# Reshaping a nanobody against a putative pre-16S rRNA nuclease

Our starting design was a nanobody of 112 residues, modelled with its CDR loops and one framework face against a putative pre-16S rRNA nuclease from Bacillota. All the structures and effects you will see were computed from predicted interfaces, and none was measured.

The target, possibly one domain of the protein: MEKRIIAFDIGDKRVGVAVSDPFNTFALPASTFFRTKNAEEDAEKLAALAREKEAGLIVCGLPFNFDGSESAQTIKTKKFAQLLEARTELPVVFEDERFTTMEAERVLISGGVRRENRKQSIDSIAASYILEGYLNKRNKGANQ

The starting nanobody: EVQLVESGGGLVQAGGSLRLSCVASGIDIKDHTMAWYRQPPGNERDWVATILRAWKRYADSVKGRFTVSRDNAKNTLYLQMNSLEPEDTATYYCWDFDSDIWGQGTLVTVSS

Predicted complex (target, then binder):
Amino acid sequence: MEKRIIAFDIGDKRVGVAVSDPFNTFALPASTFFRTKNAEEDAEKLAALAREKEAGLIVCGLPFNFDGSESAQTIKTKKFAQLLEARTELPVVFEDERFTTMEAERVLISGGVRRENRKQSIDSIAASYILEGYLNKRNKGANQ
Amino acid sequence: EVQLVESGGGLVQAGGSLRLSCVASGIDIKDHTMAWYRQPPGNERDWVATILRAWKRYADSVKGRFTVSRDNAKNTLYLQMNSLEPEDTATYYCWDFDSDIWGQGTLVTVSS
């Protein structure tokens, strides 16, 4: 059985989590992880989640500036991804994540989800868009 | 104790419609990520649709014909299937991703 793929939308306060379906064809919004002030502790807990989901690959979103240049958040994300790689010994790949949070919020607003309830789902849906992007590239390459 | 029970399957003519239900017991499925899968005879299980609150996604093969929805008061997930084709013949399963629980399946047969 092929191992799952887990994706993280890494922010300063929260990490959106998505996991591939058991057949590695679709991205599922999973959860929101609330960060502590200790990045090592955060990485250990996310590594445990990756093991629980039987992941064999980690996908991290990279939050570039609108113009495609690296931001301070891009640098923070790469540093945190290094901790994840060390704790899991799994490969980490990156996906461009510009605008995924805005898109997740737009969908929930259009579906009538009230503001107070949107925060519970936005991060995991945004992470699912990151993972969907990876899966689309992987599956098209395999089919081509 | 936790169960998902699908119903609403049966034999239907091509072009017809069916509504599948998945009743959850032992858990509250409000705000869970849930999905429908199907397994055609002699084939692997394929993803059909996913729902999380108002966020919905569909496989290309069913887009525009199938609609996933949820009634939180009845703790029930639905799949409305319209314009059915013989290729939609399969056992349909609901899956609660948050608890990793599958239903036992309901058979849909679409005849020409």
């Amino acid at each position: 059985m092929e191992k799952r793929i887990i994706a993280f939308d890494i922010g300063d306060k929260r990490v959106g989590v998505a996991v591939s379906d058991p057949f590695n064809t679709f991205a599922l919004p999973a959860s929101t992880f609330f960060r502590t002030k200790n990045a090592e502790e955060d990485a250990e807990k996310l590594a445990a989640l990756a093991r629980e989901k039987e992941a064999g690959l980690i996908v991290c979103g990279l939050p570039f500036n609108f113009d495609g240049s690296e931001s301070a958040q891009t640098i923070k994300t790469k540093k945190f991804a290094q901790l994840l790689e060390a704790r899991t010994e799994l490969p980490v790949v990156f996906e461009d994540e510009r605008f995924t949070t805005m898109e997740a919020e737009r969908v929930l607003i259009s579906g009538g989800v009230r503001r107070e309830n949107r925060k519970q789902s936005i991060d995991s849906i945004a992470a699912s868009y990151i993972l969907e992007g990876y899966l689309n590239k992987r599956n098209k390459g395999a089919n081509q | 104790e936790v169960q998902l029970v699908e119903s609403g399957g049966g034999l239907v003519q091509a072009g017809g419609s069916l509504r599948l239900s998945c009743v959850a017991s032992g858990i509250d499925i409000k705000d869970h990520t849930m999905a429908w899968y199907r397994q055609p005879p002699g084939n692997e299980r394929d993803w059909v649709a996913t729902i999380l609150r108002a966020w919905k996604r569909y496989a290309d093969s069913v887009k525009g014909r199938f609609t996933v929805s949820r009634d939180n008061a009845k703790n029930t997930l639905y799949l409305q299937m319209n314009s059915l084709e013989p290729e939609d013949t399969a056992t349909y399963y609901c899956w609660d991703f948050d608890s990793d629980i599958w239903g036992q399946g309901t058979l849909v047969t679409v005849s020409s």

We number straight along each chain, without an antibody numbering scheme. The binder's framework residues Y37, R45 and W47 covered a target loop carrying D21, F23 and F26. CDR1 and CDR3 met the strand around the target's L28 and P29, while CDR2 reached toward the helices bearing its V107 and I125.

A script chose the swaps, always in the binder, and each mutant was compared with the best design so far, the baseline.

## T33L+R53N+W95M

In CDR1, T33 hydrogen-bonded to the backbone of the target's P29. In CDR2, R53 lay against the target's V113 and N117 and hydrogen-bonded to its Q120 and S121, while W95 in CDR3 covered target P22 and L28. In this binder, the swaps reduced predicted binding. No reliable pose emerged. Losing polar anchors along with a broad ring may have been too much, but we could not separate the effects.

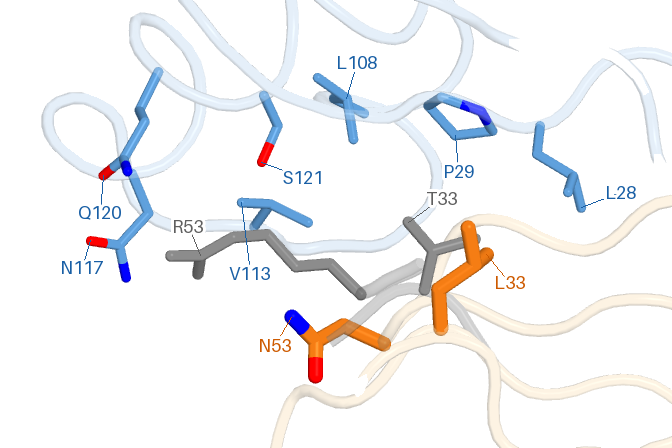
R53N and T33L near the target's P29, V113 and Q120, with old side chains gray, new ones orange and target residues blue. In every panel, a dashed line is a polar contact in that particular model; the text goes by what most predictions agree on, which may be fewer bonds.

## A54K+W55F

Both swaps fell in CDR2, where A54 touched the target's G111 and W55 lay against its P29, V107, I125 and Y129, also hydrogen-bonding to Y129. The mutant's predicted bond with the target was weaker than the baseline's, and its placement was uncertain. Phenylalanine lacks tryptophan's reach and ring NH, and lysine may have crowded the helix.

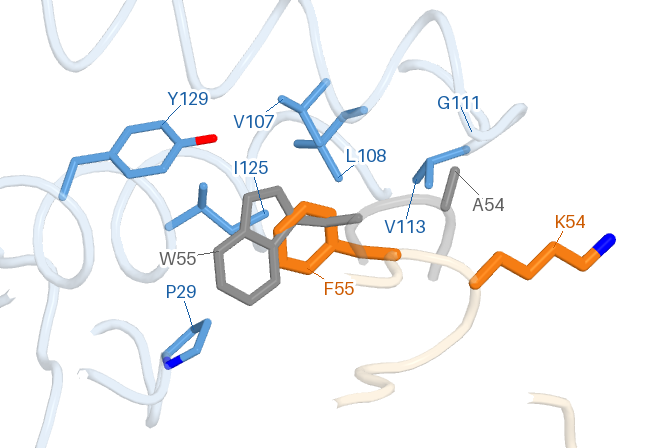
W55F and A54K beside the target's V107, G111 and Y129.

## L52M+R57H

Also in CDR2, L52 rested on the target's P29 and I125, and R57 touched its F26 and formed a salt bridge with its E132. The binding outlook was strongly negative, with no trustworthy model of the complex. Histidine, shorter and mostly uncharged, probably could not keep that bridge, though methionine may have contributed.

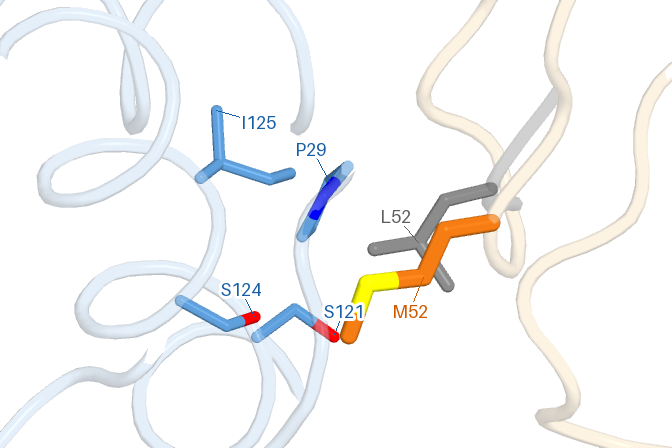
L52M near the target's P29 and I125.

## T50S+L52T

The binder's T50, in CDR2, sat against target F26, and L52 against target P29 and I125. Relative to the baseline, this pair seemed to disfavor complex formation, and the prediction settled on no clear arrangement. Both swaps removed carbon from nonpolar contacts, which may have loosened the fit.

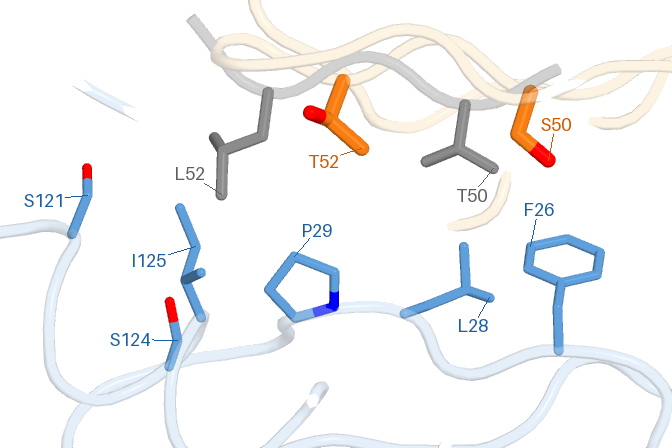
L52T and T50S near the target's F26, P29 and I125.

## R57Y+F97S

Here the binder's R57 was the partner of target F26 and E132, and F97 in CDR3 covered the target's V19, L28 and A30. Against the baseline, the mutant lost heavily on predicted affinity and could not be placed with confidence. Tyrosine has no positive charge for the glutamate, and serine would leave a greasy patch bare, so either could have been responsible.

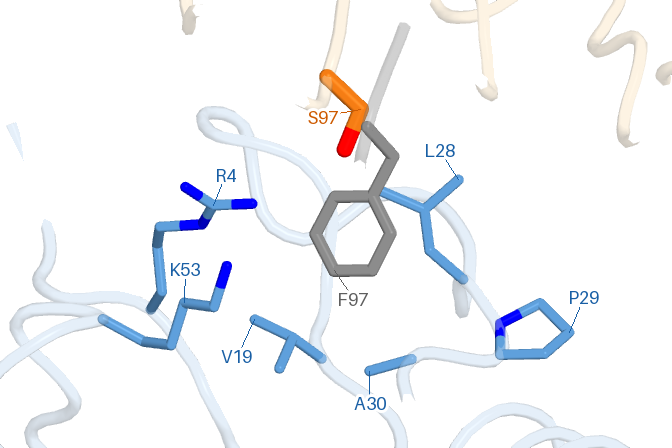
F97S near the target's V19, L28 and A30.

## D31Y+W55Q

D31, in CDR1, only grazed the target's Q120, whereas the binder's W55 spread over target P29, V107, I125 and Y129. These swaps lowered predicted binding and left the pose unresolved. Glutamine can donate a hydrogen bond but offers no broad nonpolar face, making it the likelier cause, although it was not tested alone.

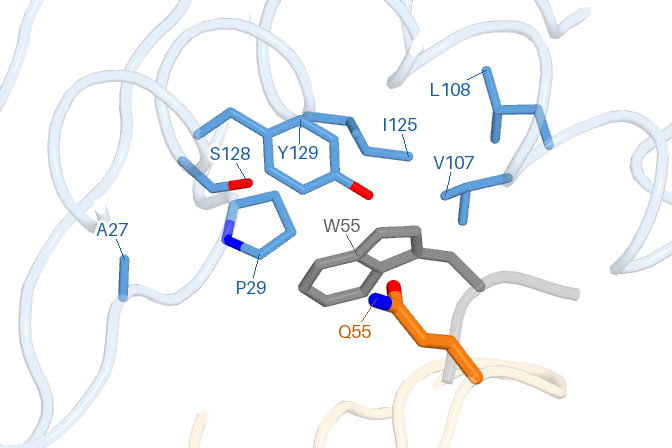
W55Q among the target's P29, V107, I125 and Y129.

## T33F+T50F+R57H

The binder's T33 bonded to the backbone of target P29, while T50 and R57 both touched target F26, with R57 also pairing with target E132. The modelled association was far weaker than the baseline's, and no dependable pose appeared. Rigid rings may not have fitted where threonines had been, and the arginine's charge was gone again.

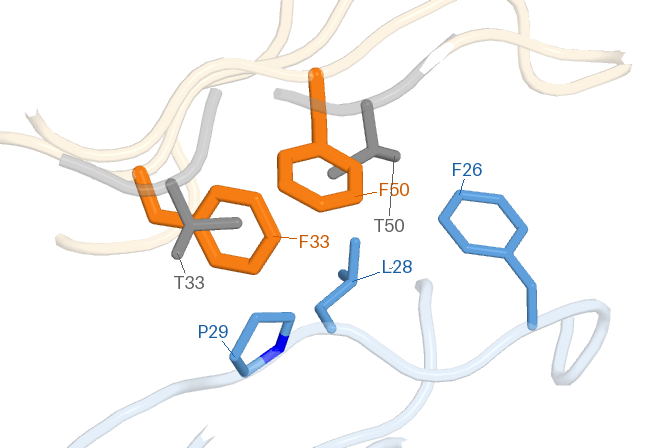
T33F and T50F near the target's F26, L28 and P29.

## T33V+R53I

Again we had T33, bonded to the target's backbone at P29, and R53, which contacted target V113, N117, Q120 and S121. The binding outlook was positive, and this mutant became the baseline. V33 now rested on target P29, and I53 kept the contact with target V113. Valine is nearly threonine's shape, so it plausibly fitted where larger residues had not, and isoleucine suits a valine neighbor. Together they outweighed the lost hydrogen bonds in the prediction.

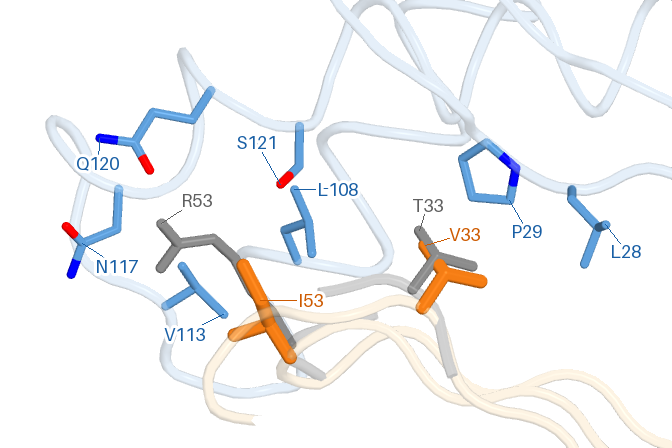
R53I and T33V near the target's P29, V113 and S121.

## L52F+A54D+R57Y

In the new baseline, L52 touched target P29 and I125, A54 touched target G111, and R57 paired with target E132. These swaps seemed to disfavor complex formation severely, and no convincing pose was found. Aspartate may have been costly to bury against the helix, and tyrosine could not replace a salt bridge. That left us unable to judge phenylalanine itself.

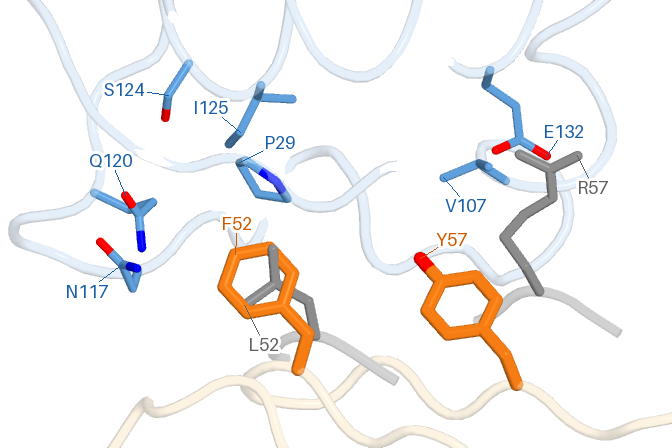
L52F and R57Y near the target's P29, I125 and E132.

## L52Y+A54S

The binder's L52 lay on target P29 and I125, and its A54 on target G111. The mutant roughly tied on predicted affinity, so the baseline stayed. Y52 kept leucine's partners and added target S121, and S54 still touched G111, but the binder's I53 lost target V113. Gain and loss may have cancelled, and serine was apparently small enough to fit.

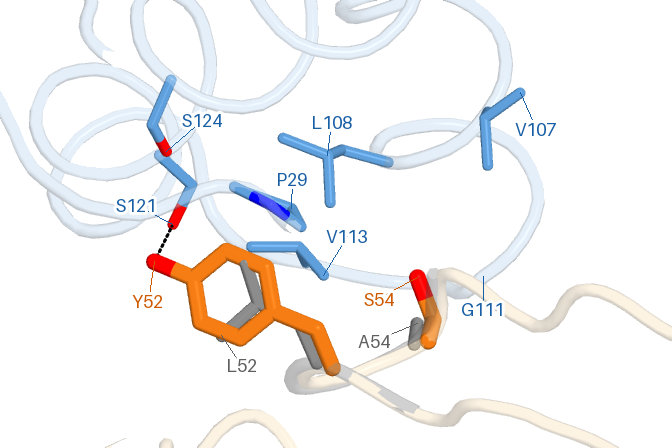
L52Y and A54S near the target's P29, G111 and S121.

## I53H+W95L

I53 leaned on the target's V113, and W95 covered its P22 and L28. In this binder, the pair sharply reduced predicted binding, leaving the docking uncertain. Leucine would cover less surface than tryptophan, and histidine is a more polar partner for valine, so both contacts may have suffered.

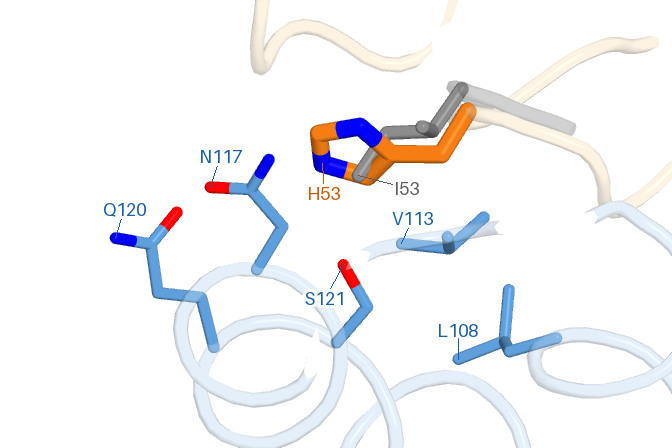
I53H near the target's L108, V113 and S121.

## A54Y+W55L

Next came A54, against target G111, and W55, against target P29, V107, I125 and Y129. The predicted bond was much weaker than the baseline's, with no credible pose. Tyrosine may have overfilled a spot where only alanine and serine had been tolerated, while leucine lacks tryptophan's flat face and hydrogen-bond donor.

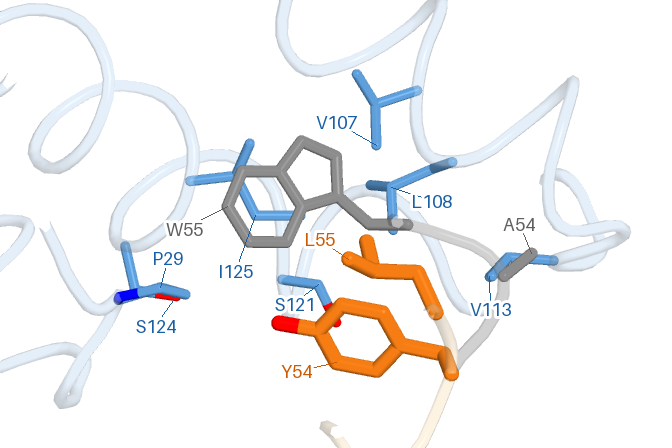
W55L and A54Y near the target's P29, V107 and I125.

## L52H+K56I+F97L

L52 touched the target's P29 and I125, K56 in CDR2 had no lasting partner, and F97 by now covered target L28 and A30. The binding outlook was favorable, and all three swaps were carried forward.

H52 and L97 kept their predecessors' contacts, I56 still had no steady partner, and L97's backbone hydrogen-bonded to the target's K53. The binder's D100 gained a salt bridge to target R4, its W102 reached target P22, and its A54 moved from target G111 to L108. Meanwhile, binder V33 and Y37 lost their packing against target P29 and F26, respectively. Perhaps leucine, smaller but still greasy, let CDR3 settle closer, although no swap could take sole credit.

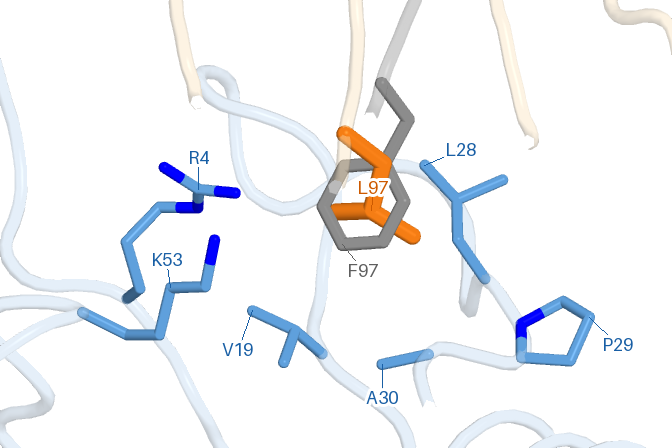
F97L near the target's L28, A30 and K53.

## V33M+L97W

V33 now just brushed the target's L28 and P29, while L97 lay on its L28 and A30 and bonded through the backbone to its K53. Relative to the baseline, the swaps seemed to work strongly against complex formation, and the model gave no firm placement. Both added bulk beside the same target strand, which probably had little room to spare.

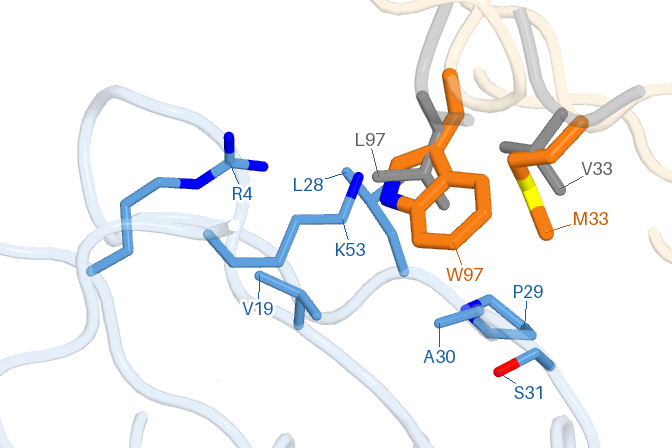
L97W and V33M near the target's L28, P29, A30 and K53.

## V33Y+W95Y

V33 made only glancing contact with target L28 and P29, and W95 sat on target P22 and L28. This mutant lost by a wide margin on predicted affinity, and its pose remained in doubt. Tyrosine was plausibly too big at binder position 33 and too small at 95, consistent with the other swaps there.

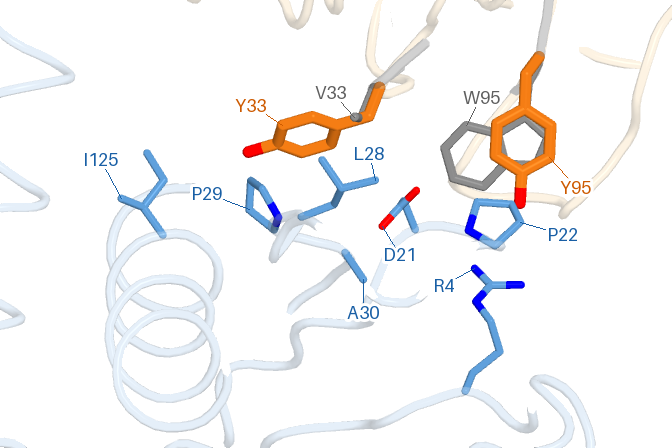
W95Y and V33Y, with the mutant laid onto the earlier design's pose, near the target's P22, L28 and P29.

## D28T+T50K

The binder's D28, in CDR1, had no persistent target contact, and its T50 by this point only skimmed target L28. The pair boosted predicted binding and became the baseline. T28 still had no steady partner, but K50 lay against the target's F26. Lysine's long, flexible stem may have reached that ring in a way that short serine or rigid phenylalanine could not. The contacts did not explain any contribution from D28T.

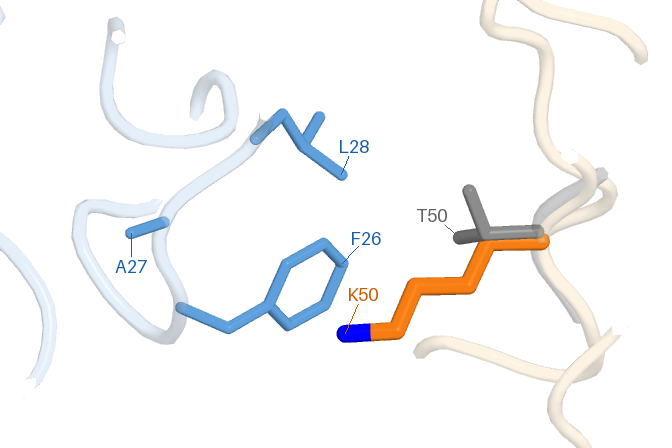
T50K near the target's F26, A27 and L28.

## H52Y+I53Y

H52 rested on the target's P29 and I125, and I53 on its V113. The predicted bond was far weaker than in the baseline, which we kept.

Y52 added target S121, while Y53 left target V113 for N117 and S121. The binder's V33 regained target P29, and its K50 touched target L28 and bonded to the backbone of target A27. However, binder A54 lost target L108, and binder L97 and D98 lost their backbone bonds to target K53. Tyrosine at 52 had been tolerated earlier, so Y53, or the two rings together, may have shifted the binder off more valuable contacts.

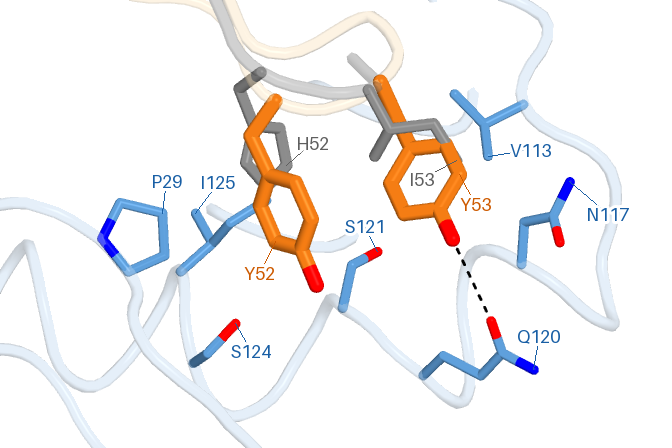
H52Y and I53Y near the target's V113, N117, S121 and I125.

## The resulting design

The best design carried D28T+T33V+T50K+L52H+R53I+K56I+F97L. Its predicted binding was far better than the start's, and its interface was modelled with confidence.

Its sequence: EVQLVESGGGLVQAGGSLRLSCVASGITIKDHVMAWYRQPPGNERDWVAKIHIAWIRYADSVKGRFTVSRDNAKNTLYLQMNSLEPEDTATYYCWDLDSDIWGQGTLVTVSS

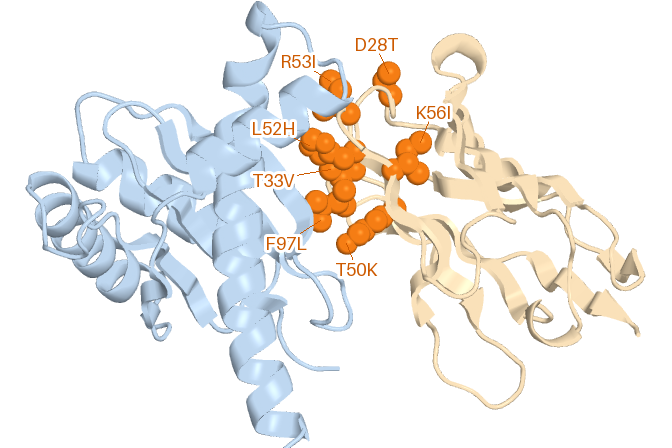
The whole final complex, with the target pale blue, the binder pale orange and side chains that differ from the start as orange spheres.

## What this target wanted

The predictions favored nonpolar cover for the target's loop and strand from P22 to A30. The binder's Y37, R45 and W102 met target F23, W47 and K50 met target F26, and tryptophans at 95 and 55 covered target P22 and L28, and P29, respectively. Toward the helices, they favored histidine at binder position 52 against target I125, isoleucine at 53 against target V113, and a small residue at 54 beside target L108.

Polar contacts completed the interface. Binder Y37 hydrogen-bonded to target D21, binder D100 paired with target R4 and K53, and the backbone of binder L97 and D98 also held that lysine.

Since swaps always came in groups, preferences at single positions remained inferences. The predictions favored compact, branched side chains at binder positions 33 and 97, and disfavored bulk at 33, bulk or charge at 54, rings at 53, and either serine or tryptophan at 97. They also favored keeping W55, W95 and R57: every mutant replacing one fared worse, even though R57's salt bridge was not evident in the final model.